The starting design is a helical minibinder of 92 residues, set against a cell wall hydrolase, or possibly a single domain of one.

Target sequence: MLDVAAVMCMSLTMYHEARGEPIPGQVAVGYVLYRRADFNQKKICSETFKADQFEWTQKTKYIPPYSQLKPFVLLSEKIIKQEIKDSSKGASYFHNVSMPNQWGMKPRAVINNHVFY

Starting binder sequence: MKKEKYKKEGRKLLKKLYKAEEKVEKEGEKGEKDLEQAAMQLAFFALKVYGGDIEKFAKEILTKEEKKELKELAKKHEPENSVLFKGFDEFQ

Structure prediction before any mutation:
């Protein structure tokens, strides 16, 4: 069963981190969050707001209207049910392509403006 | 943070939601934007402060009567318009 709070937290993360990215990039961000939550819906929101994990939680108080969030709600539901392919290819981290590779790892995927590790 | 500070903040957001609902009752579509914003602010508070534990949020912030009122409000305003109202409809 889908946890409404989990769907909301993933949707907000995709909105703030990937709203201008293509669908595969948005899905990849959602899967990174889900993987870091150990694919446990009950951990998605605590992982979302964990200090220094997702920049948007510290830098913005903007809460989009639901009409802007709704596409991400639909994607989040598919991601949590694992009904859509993990376009991050198993990544646990991502950053913008403009940032240096501080982890020394080989990227698993590069999608538009994001590099996934 | 202090529990009393969270209760005060949560109740402020709840008042805003009821005020927006009154605007919808009186003005129709003109109030719908305010209602959506208030619902999203309250949802964000529950997600951030309570880690998305909606039952803990309800237990600590809401009275039994307020839970009933929010559940009725959620049914009235169609779940597709707010994820928060969908969650409120699921209160025990």
């Amino acid at each position: 069963m889908l946890d409404v709070a989990a769907v909301m937290c993933m949707s907000l993360t995709m909105y703030h981190e990937a709203r201008g990215e293509p669908i595969p990039g948005q899905v990849a961000v959602g899967y990174v969050l889900y993987r870091r939550a150990d694919f446990n819906q009950k951990k998605i929101c605590s992982e979302t707001f964990k200090a220094d994990q997702f920049e948007w939680t510290q830098k913005t108080k903007y809460i989009p209207p639901y009409s802007q969030l709704k596409p991400f709600v639909l994607l989040s539901e598919k991601i949590i049910k694992q009904e859509i392919k993990d376009s991050s290819k198993g990544a646990s981290y991502f950053h913008n392509v403009s940032m240096p590779n501080q982890w020394g790892m080989k990227p698993r995927a590069v999608i538009n403006n994001h590099v996934f590790y | 943070m202090k529990k009393e500070k969270y209760k005060k903040e949560g109740r402020k957001l709840l008042k805003k939601l009821y005020k927006a609902e009154e605007k919808v009752e009186k003005e129709g579509e003109k109030g719908e934007k305010d209602l959506e914003q208030a619902a999203m602010q309250l949802a964000f508070f529950a997600l951030k402060v309570y880690g998305g534990d909606i039952e803990k949020f309800a237990k600590e912030i809401l009275t039994k009567e307020e839970k009933k009122e929010l559940k009725e409000l959620a049914k009235k305003h169609e779940p597709e318009n707010s994820v928060l109202f969908k969650g409120f409809d699921e209160f025990q």

All structures and binding effects described here come from a computer model and its scoring of the interface, not from measurement.

The binder's second helix supplies most of the contact. Its Phe44 sits among the target's Leu12, Phe49, Trp56 and Ile63, while its Leu47 lies against target Ala5, Met8, Cys9 and Phe49. On the same helix, Met40 meets target Met8 and Ile63, Lys48 rests on target Phe49, and Glu36 hydrogen-bonds to the target backbone at Tyr66 and Ser67. From the fifth helix, Val83 reaches target Met8, Tyr66 and Val73, and Lys86 touches target Val4.

Each trial mutates the best design so far, called the reference, and is compared with it. Mutated positions always belong to the binder.

## Trial 1: positions 54, 87 and 90

The mutations are isoleucine 54 to leucine, glycine 87 to alanine and glutamate 90 to glutamine. Ile54 has no stable target contact, and the other two only graze target Val4. The modelled interaction gets stronger, and this design becomes the reference. Leu54 now reaches target Ala5, while Ala87 and Gln90 stay peripheral. The added hydrophobic contact may contribute, but the three effects cannot be separated.

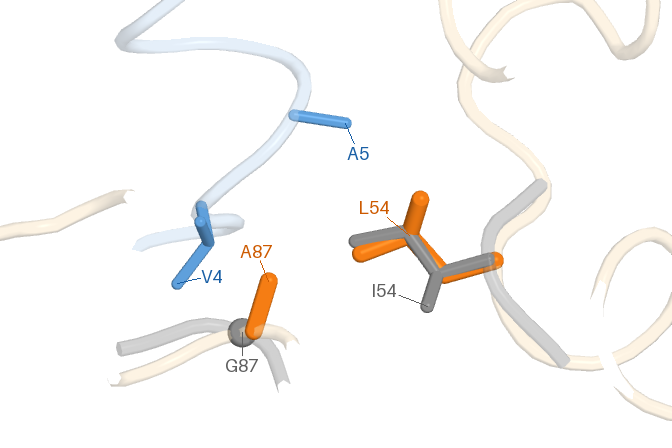
Glycine 87 to alanine and isoleucine 54 to leucine near target Val4 and Ala5, with old side chains gray, new ones orange and target residues blue. The close-ups each come from a single predicted structure, whose polar contacts are dashed; the description keeps to bonds found in a majority of the models.

## Trial 2: position 48

Lysine 48 to phenylalanine replaces a residue that rests on target Phe49, near the like charge of target Lys61. The variant is predicted to bind far more weakly and is dropped. Phe48 touches target Leu12, Phe49, Trp56, Lys61 and Ile63, but the binder shifts and its Phe44 loses target Phe49. The new ring may compete for a patch that is already occupied.

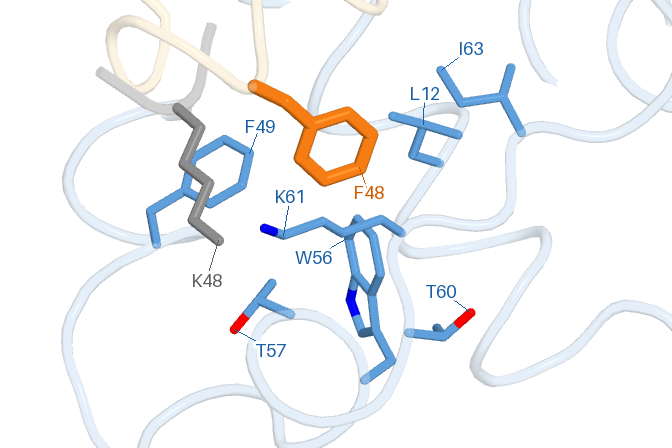
Lysine 48 to phenylalanine, with target Leu12, Phe49, Trp56, Lys61 and Ile63.

## Trial 3: positions 44 and 82

Phenylalanine 44 to glutamine, in the hydrophobic patch around target Trp56, comes with serine 82 to tyrosine, in a loop touching target Tyr66. The pair is expected to hurt and is not kept. Gln44 holds only target Ile63, and Tyr82 merely brushes target Tyr66. Lost aromatic packing is a likely cause.

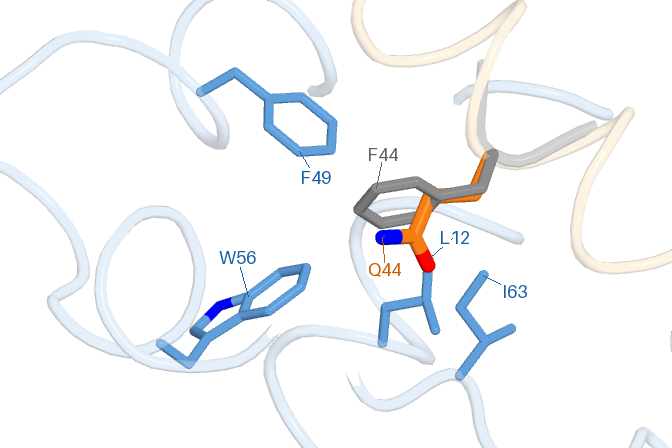
Phenylalanine 44 to glutamine, with target Leu12, Phe49, Trp56 and Ile63.

## Trial 4: positions 47 and 83

This trial combines leucine 47 to valine with valine 83 to tryptophan. Leu47 touches target Ala5, Met8 and Cys9; Val83 touches target Val4, Met8, Tyr66 and Val73. The result is inferior by the score, so the reference stands. Both new residues reach additional partners, but the backbone hydrogen bond from position 83 to target Tyr66 disappears. Tryptophan's bulk may displace that segment.

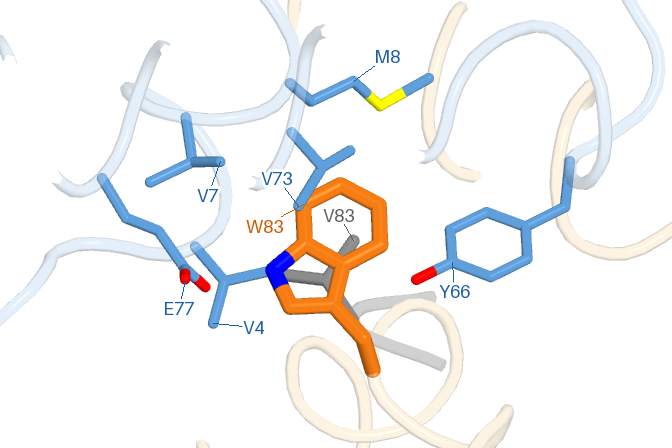
Valine 83 to tryptophan, with target Val4, Val7, Met8, Tyr66 and Val73.

## Trial 5: positions 36 and 82

Glutamate 36 to tryptophan and serine 82 to tyrosine both alter neighbors of target Tyr66, whose backbone hydrogen-bonds to Glu36. The modelled interaction gets much weaker, and both are discarded. Trp36 lies on target Pro65 and Tyr66 without that bond, Tyr82 finds no lasting contact, and binder Val83 loses target Tyr66 and Val73. A large ring is probably a poor substitute for a carboxylate that accepts a backbone hydrogen bond.

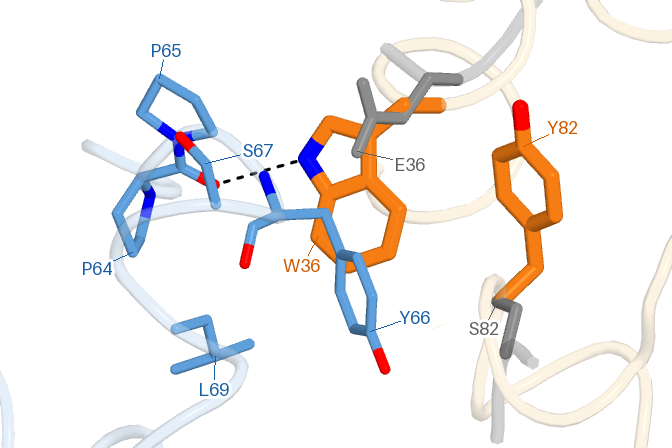
Glutamate 36 to tryptophan and serine 82 to tyrosine, with target Pro65, Tyr66 and Ser67.

## Trial 6: positions 36, 48, 87 and 90

Here glutamate 36 to tryptophan and lysine 48 to phenylalanine join alanine 87 to leucine and glutamine 90 to valine. Glu36 holds target Tyr66, Lys48 meets target Phe49, and the others skim target Val4. Predicted binding is far weaker, and the set is rejected. The model cannot place the binder reliably, so there are no contacts to interpret, although the first two mutations each appeared in an earlier large loss.

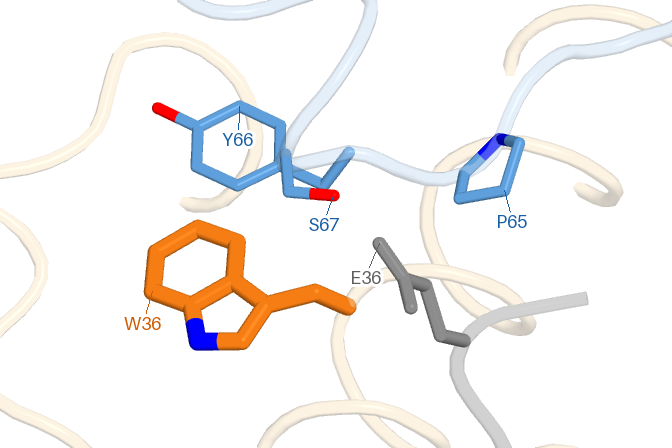
Glutamate 36 to tryptophan, with target Pro65, Tyr66 and Ser67.

## Trial 7: position 82

Serine 82 to glycine removes a small side chain beside target Tyr66. The score is essentially unchanged, and serine stays. Gly82 makes only faint contact with that tyrosine, suggesting that the serine's packing contributes little.

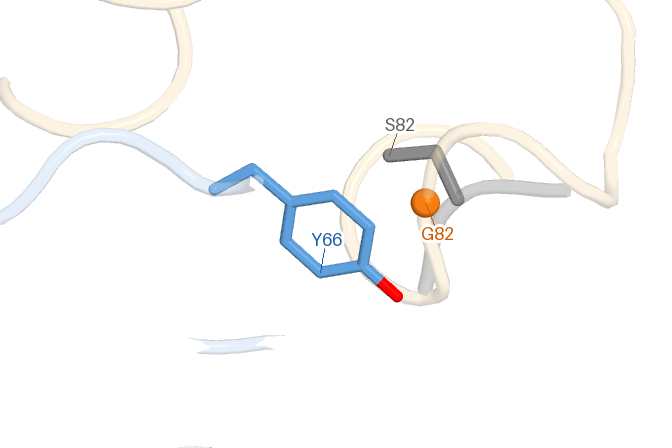
Serine 82 to glycine, with target Tyr66.

## Trial 8: positions 47, 54 and 83

The mutations are leucine 47 to methionine, leucine 54 to tyrosine and valine 83 to phenylalanine. Both leucines touch target Ala5, and Val83 sits among target Val4, Met8, Tyr66 and Val73. Together they are expected to hurt, and none is retained. Neither Met47 nor Tyr54 holds target Ala5, and Phe83 adds target Val7 but loses the backbone hydrogen bond to target Tyr66. These larger or longer side chains seem to fit less well.

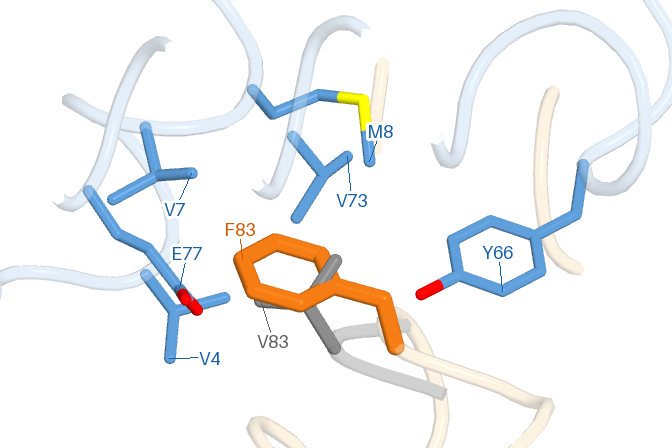
Valine 83 to phenylalanine, with target Val4, Val7, Met8, Tyr66 and Val73.

## Trial 9: position 47

Leucine 47 to isoleucine moves a branch in the side chain facing target Ala5, Met8 and Cys9. The variant is predicted to bind more weakly, so leucine remains. Ile47 keeps those partners and adds target Cys45 and Phe49, so the contacts do not explain the loss. Branching next to the backbone, shared by the earlier valine, may suit this helical site poorly.

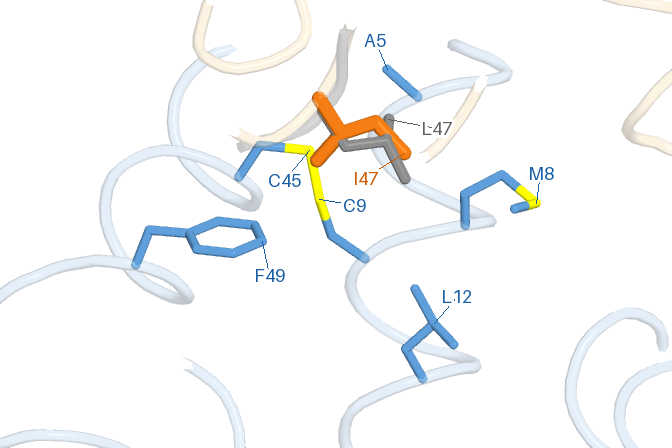
Leucine 47 to isoleucine, with target Ala5, Met8, Cys9, Cys45 and Phe49.

## Trial 10: positions 44 and 48

Phenylalanine 44 to histidine is paired with lysine 48 to phenylalanine. Both old residues touch target Phe49, and Phe44 also meets target Leu12, Trp56 and Ile63. By the score this design is inferior, and it is set aside. His44 touches target Leu12, Lys61 and Ile63, leaving target Phe49 and Trp56 to binder Phe48. The smaller, more polar ring probably fills the patch less well.

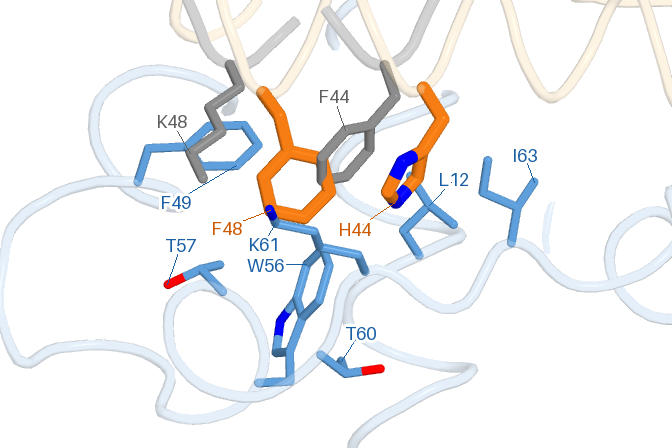
Phenylalanine 44 to histidine and lysine 48 to phenylalanine, with target Leu12, Phe49, Trp56, Lys61 and Ile63.

## Trial 11: positions 44 and 47

Phenylalanine 44 to histidine now accompanies leucine 47 to alanine, changing the residues that face the patches around target Trp56 and Cys9, respectively. The modelled interaction weakens sharply, and the reference is kept. No dependable binding arrangement emerges. Shrinking both side chains plausibly removes too much of the interface's hydrophobic core.

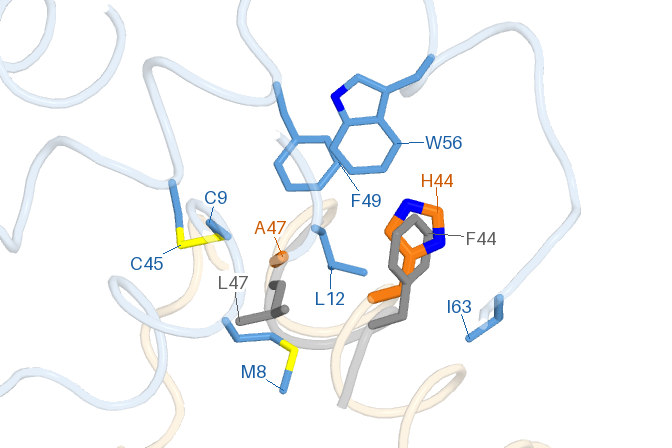
Phenylalanine 44 to histidine and leucine 47 to alanine, with target Met8, Cys9, Leu12, Phe49 and Trp56.

## Trial 12: positions 43 and 79

Alanine 43 to valine and proline 79 to lysine change residues with no consistent target contact. This design is predicted to bind more tightly and becomes the reference. Val43 lightly touches target Met8, while Lys79 stays off the interface. Binder Met40 gains target Leu69 and binder Gln41 gains target Ile63, although binder Leu47 loses target Met8. The second helix may settle more favorably, through either mutation or both.

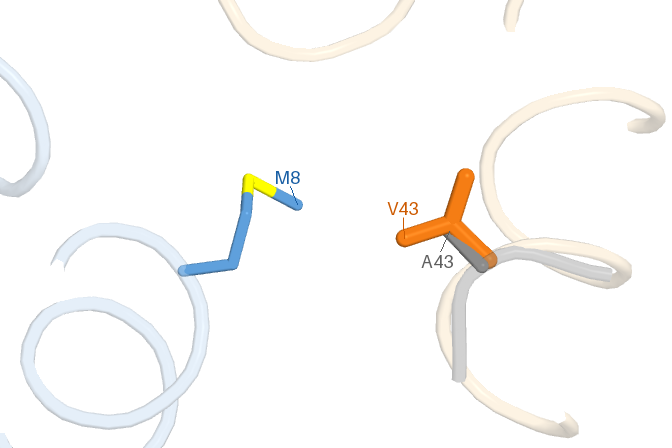
Alanine 43 to valine, with target Met8.

## Trial 13: position 41

Glutamine 41 to glutamate puts a negative charge on a side chain lying against target Ile63. Predicted binding stays about level, and the mutation is not adopted. Glu41 keeps the contact, which may depend more on the carbon chain than on the polar tip.

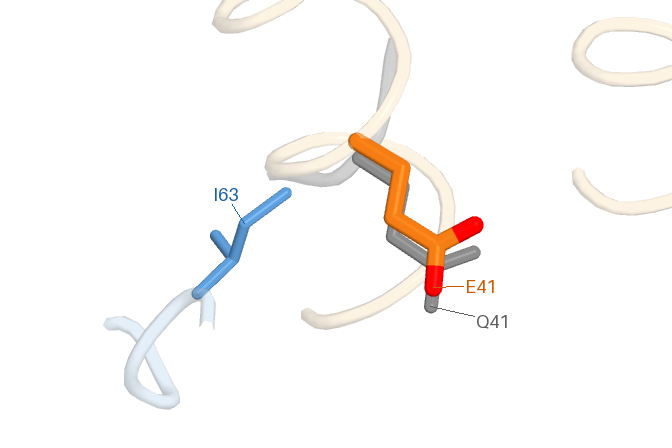
Glutamine 41 to glutamate, with target Ile63.

## Trial 14: position 37

Glutamine 37 to tryptophan enlarges a residue in glancing contact with target Ile63, Pro64 and Pro65. It is expected neither to help nor to hurt, so glutamine stays. Trp37 only brushes target Ile63, apparently finding no pocket for its ring.

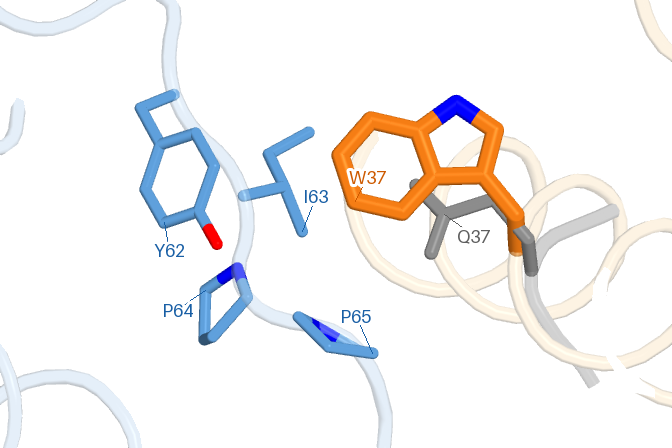
Glutamine 37 to tryptophan, with target Tyr62, Ile63, Pro64 and Pro65.

## Trial 15: positions 41 and 44

Glutamine 41 to arginine comes with phenylalanine 44 to tyrosine. Both old residues touch target Ile63, and Phe44 also meets target Leu12, Phe49 and Trp56. The pair is superior by the score and is carried forward. Tyr44 keeps all of phenylalanine's partners, while Arg41 only grazes target Ile63. Tyrosine preserves the packing that glutamine and histidine did not, but the contacts do not reveal the source of the gain.

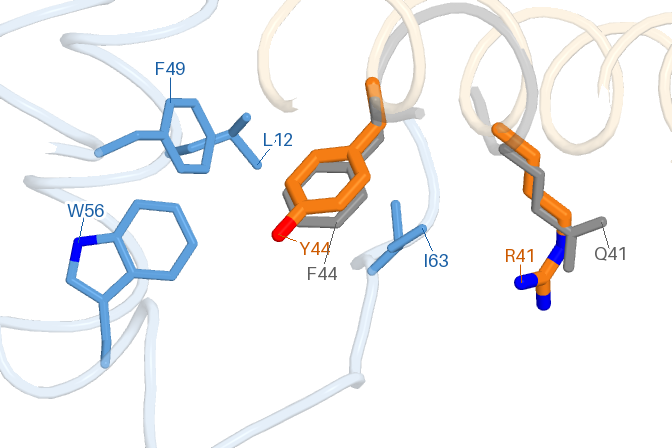
Phenylalanine 44 to tyrosine and glutamine 41 to arginine, with target Leu12, Phe49, Trp56 and Ile63.

## Trial 16: positions 44, 48, 52 and 83

The mutations are tyrosine 44 to glycine, lysine 48 to tryptophan, glycine 52 to tyrosine and valine 83 to leucine. Tyr44 fills the patch around target Trp56, Lys48 touches target Phe49, Gly52 skims target Ala5 and Cys45, and Val83 meets target Val4, Tyr66 and Val73. The combination is expected to hurt greatly and is dropped. Gly44 retains almost no contact, and Leu83 trades target Tyr66 for Val7. Trp48 and Tyr52 both reach target Phe49 and its neighbors, yet apparently cannot replace the ring at position 44.

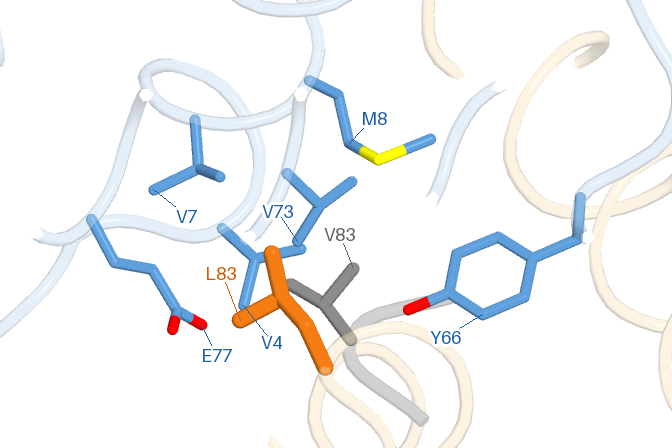
Valine 83 to leucine, with target Val4, Val7, Met8, Tyr66 and Val73.

## Trial 17: position 6

Tyrosine 6 to arginine alters a residue of the first helix that has no regular contact with the target. The modelled interaction gets stronger, making this the reference. Arg6 is also away from the interface, and no new contact explains the result. An effect on the binder's own fold or charge is possible.

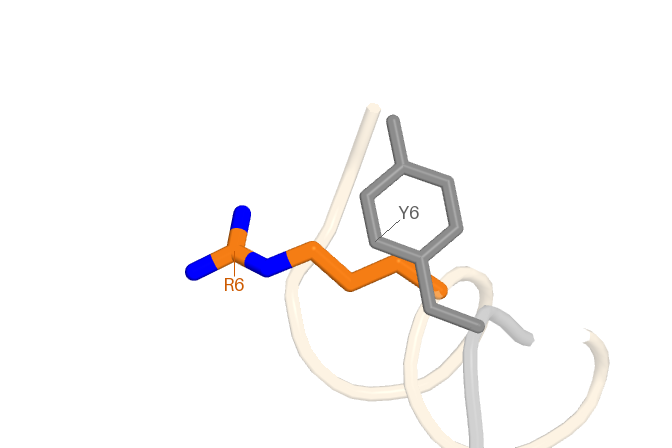
Tyrosine 6 to arginine, with no target residue near enough to draw.

## Trial 18: position 83

Valine 83 to serine replaces a residue that touches target Val4, Met8 and Val73 and hydrogen-bonds through its backbone to target Tyr66. The score hardly moves, and valine is retained. Ser83 loses the packing but keeps the bond, while binder Ser82 gains contact with target Tyr66. Since the tryptophan and phenylalanine variants lost that bond, backbone placement may matter more here than hydrophobic bulk.

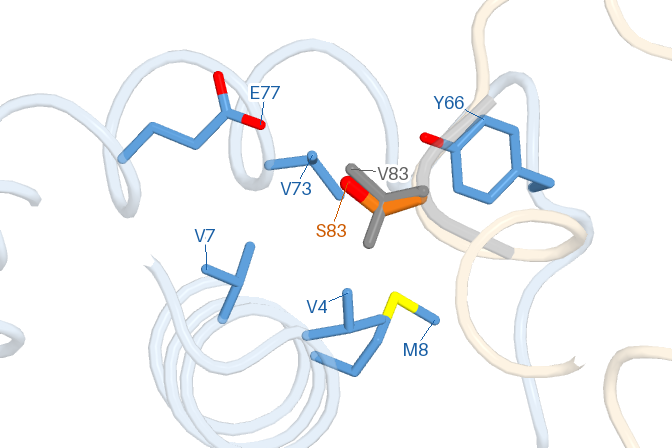
Valine 83 to serine, with target Val4, Met8, Tyr66 and Val73.

## Trial 19: positions 36, 55, 82 and 84

This trial combines glutamate 36 to aspartate, glutamate 55 to lysine, serine 82 to tyrosine and leucine 84 to glutamate. Glu36 and Leu84 lie against target Tyr66, Ser82 grazes it, and Glu55 has no stable target contact. Tighter binding is predicted, and all four are kept. Asp36 touches target Pro65 and restores the hydrogen bond to the target's Tyr66 backbone, which Glu36 no longer made in the reference. Tyr82 rests against that tyrosine, Glu84 makes only light contact, and Lys55 stays clear. The shorter carboxylate may be better placed, though no mutation is isolated. Tyr82 also appeared in two losing designs, so its value may depend on its neighbors.

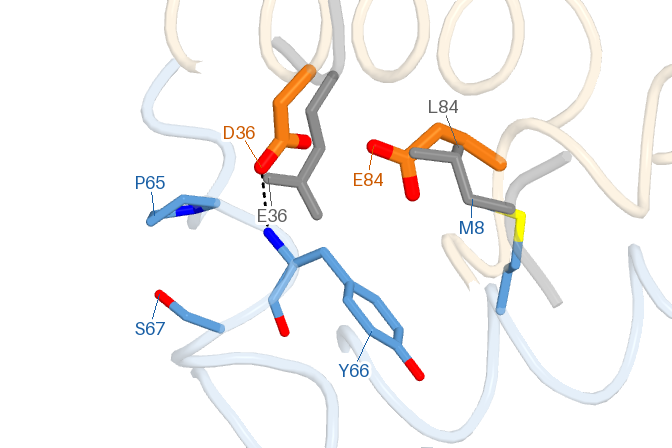
Glutamate 36 to aspartate and leucine 84 to glutamate, with target Met8, Pro65, Tyr66 and Ser67.

## The final design and what the predictions favor

The design from trial 19 is the best overall. It is predicted to bind far more tightly than the start, with a confidently modelled interface.

Final binder sequence: MKKEKRKKEGRKLLKKLYKAEEKVEKEGEKGEKDLDQAAMRLVYFALKVYGGDLKKFAKEILTKEEKKELKELAKKHEKENYVEFKAFDQFQ

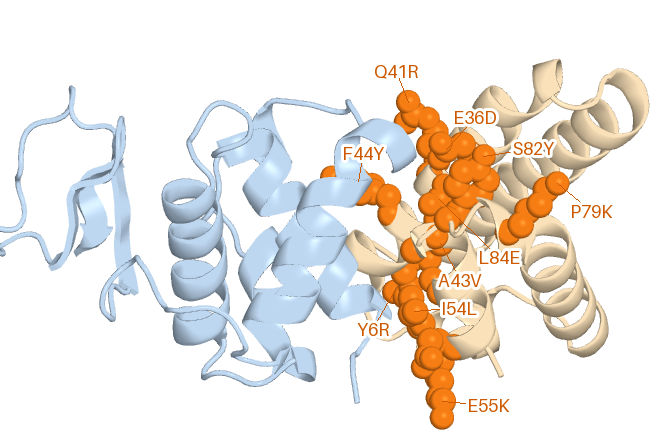
The whole final complex, with the target pale blue, the binder pale orange and side chains that differ from the start as orange spheres.

The predictions favor a helix that lays hydrophobic side chains of well-matched shape along the target. Binder position 44 suits tyrosine or phenylalanine, against target Leu12, Phe49, Trp56 and Ile63. Position 47 suits leucine, against target Ala5, Met8, Cys9, Cys45 and Phe49, where even isoleucine scores lower. The binder's Met40, Val43 and Leu54 extend this surface, though none is tested alone, and lysine is preferred to phenylalanine at position 48.

Around target Tyr66, the favored design has an acidic residue at binder position 36 to accept a backbone hydrogen bond, a tyrosine at 82, and a small residue at 83, where valine and serine score alike. Positions 37 and 41 tolerate the substitutions tried, and a mutation away from the interface, as at position 6, can improve predicted binding.

The predictions argue against shrinking the ring at 44, replacing Leu47, or placing large aromatic residues at 36, 48 or 83, although much of that evidence comes from combined mutations. On this target, a side chain that touches more residues does not necessarily improve predicted binding.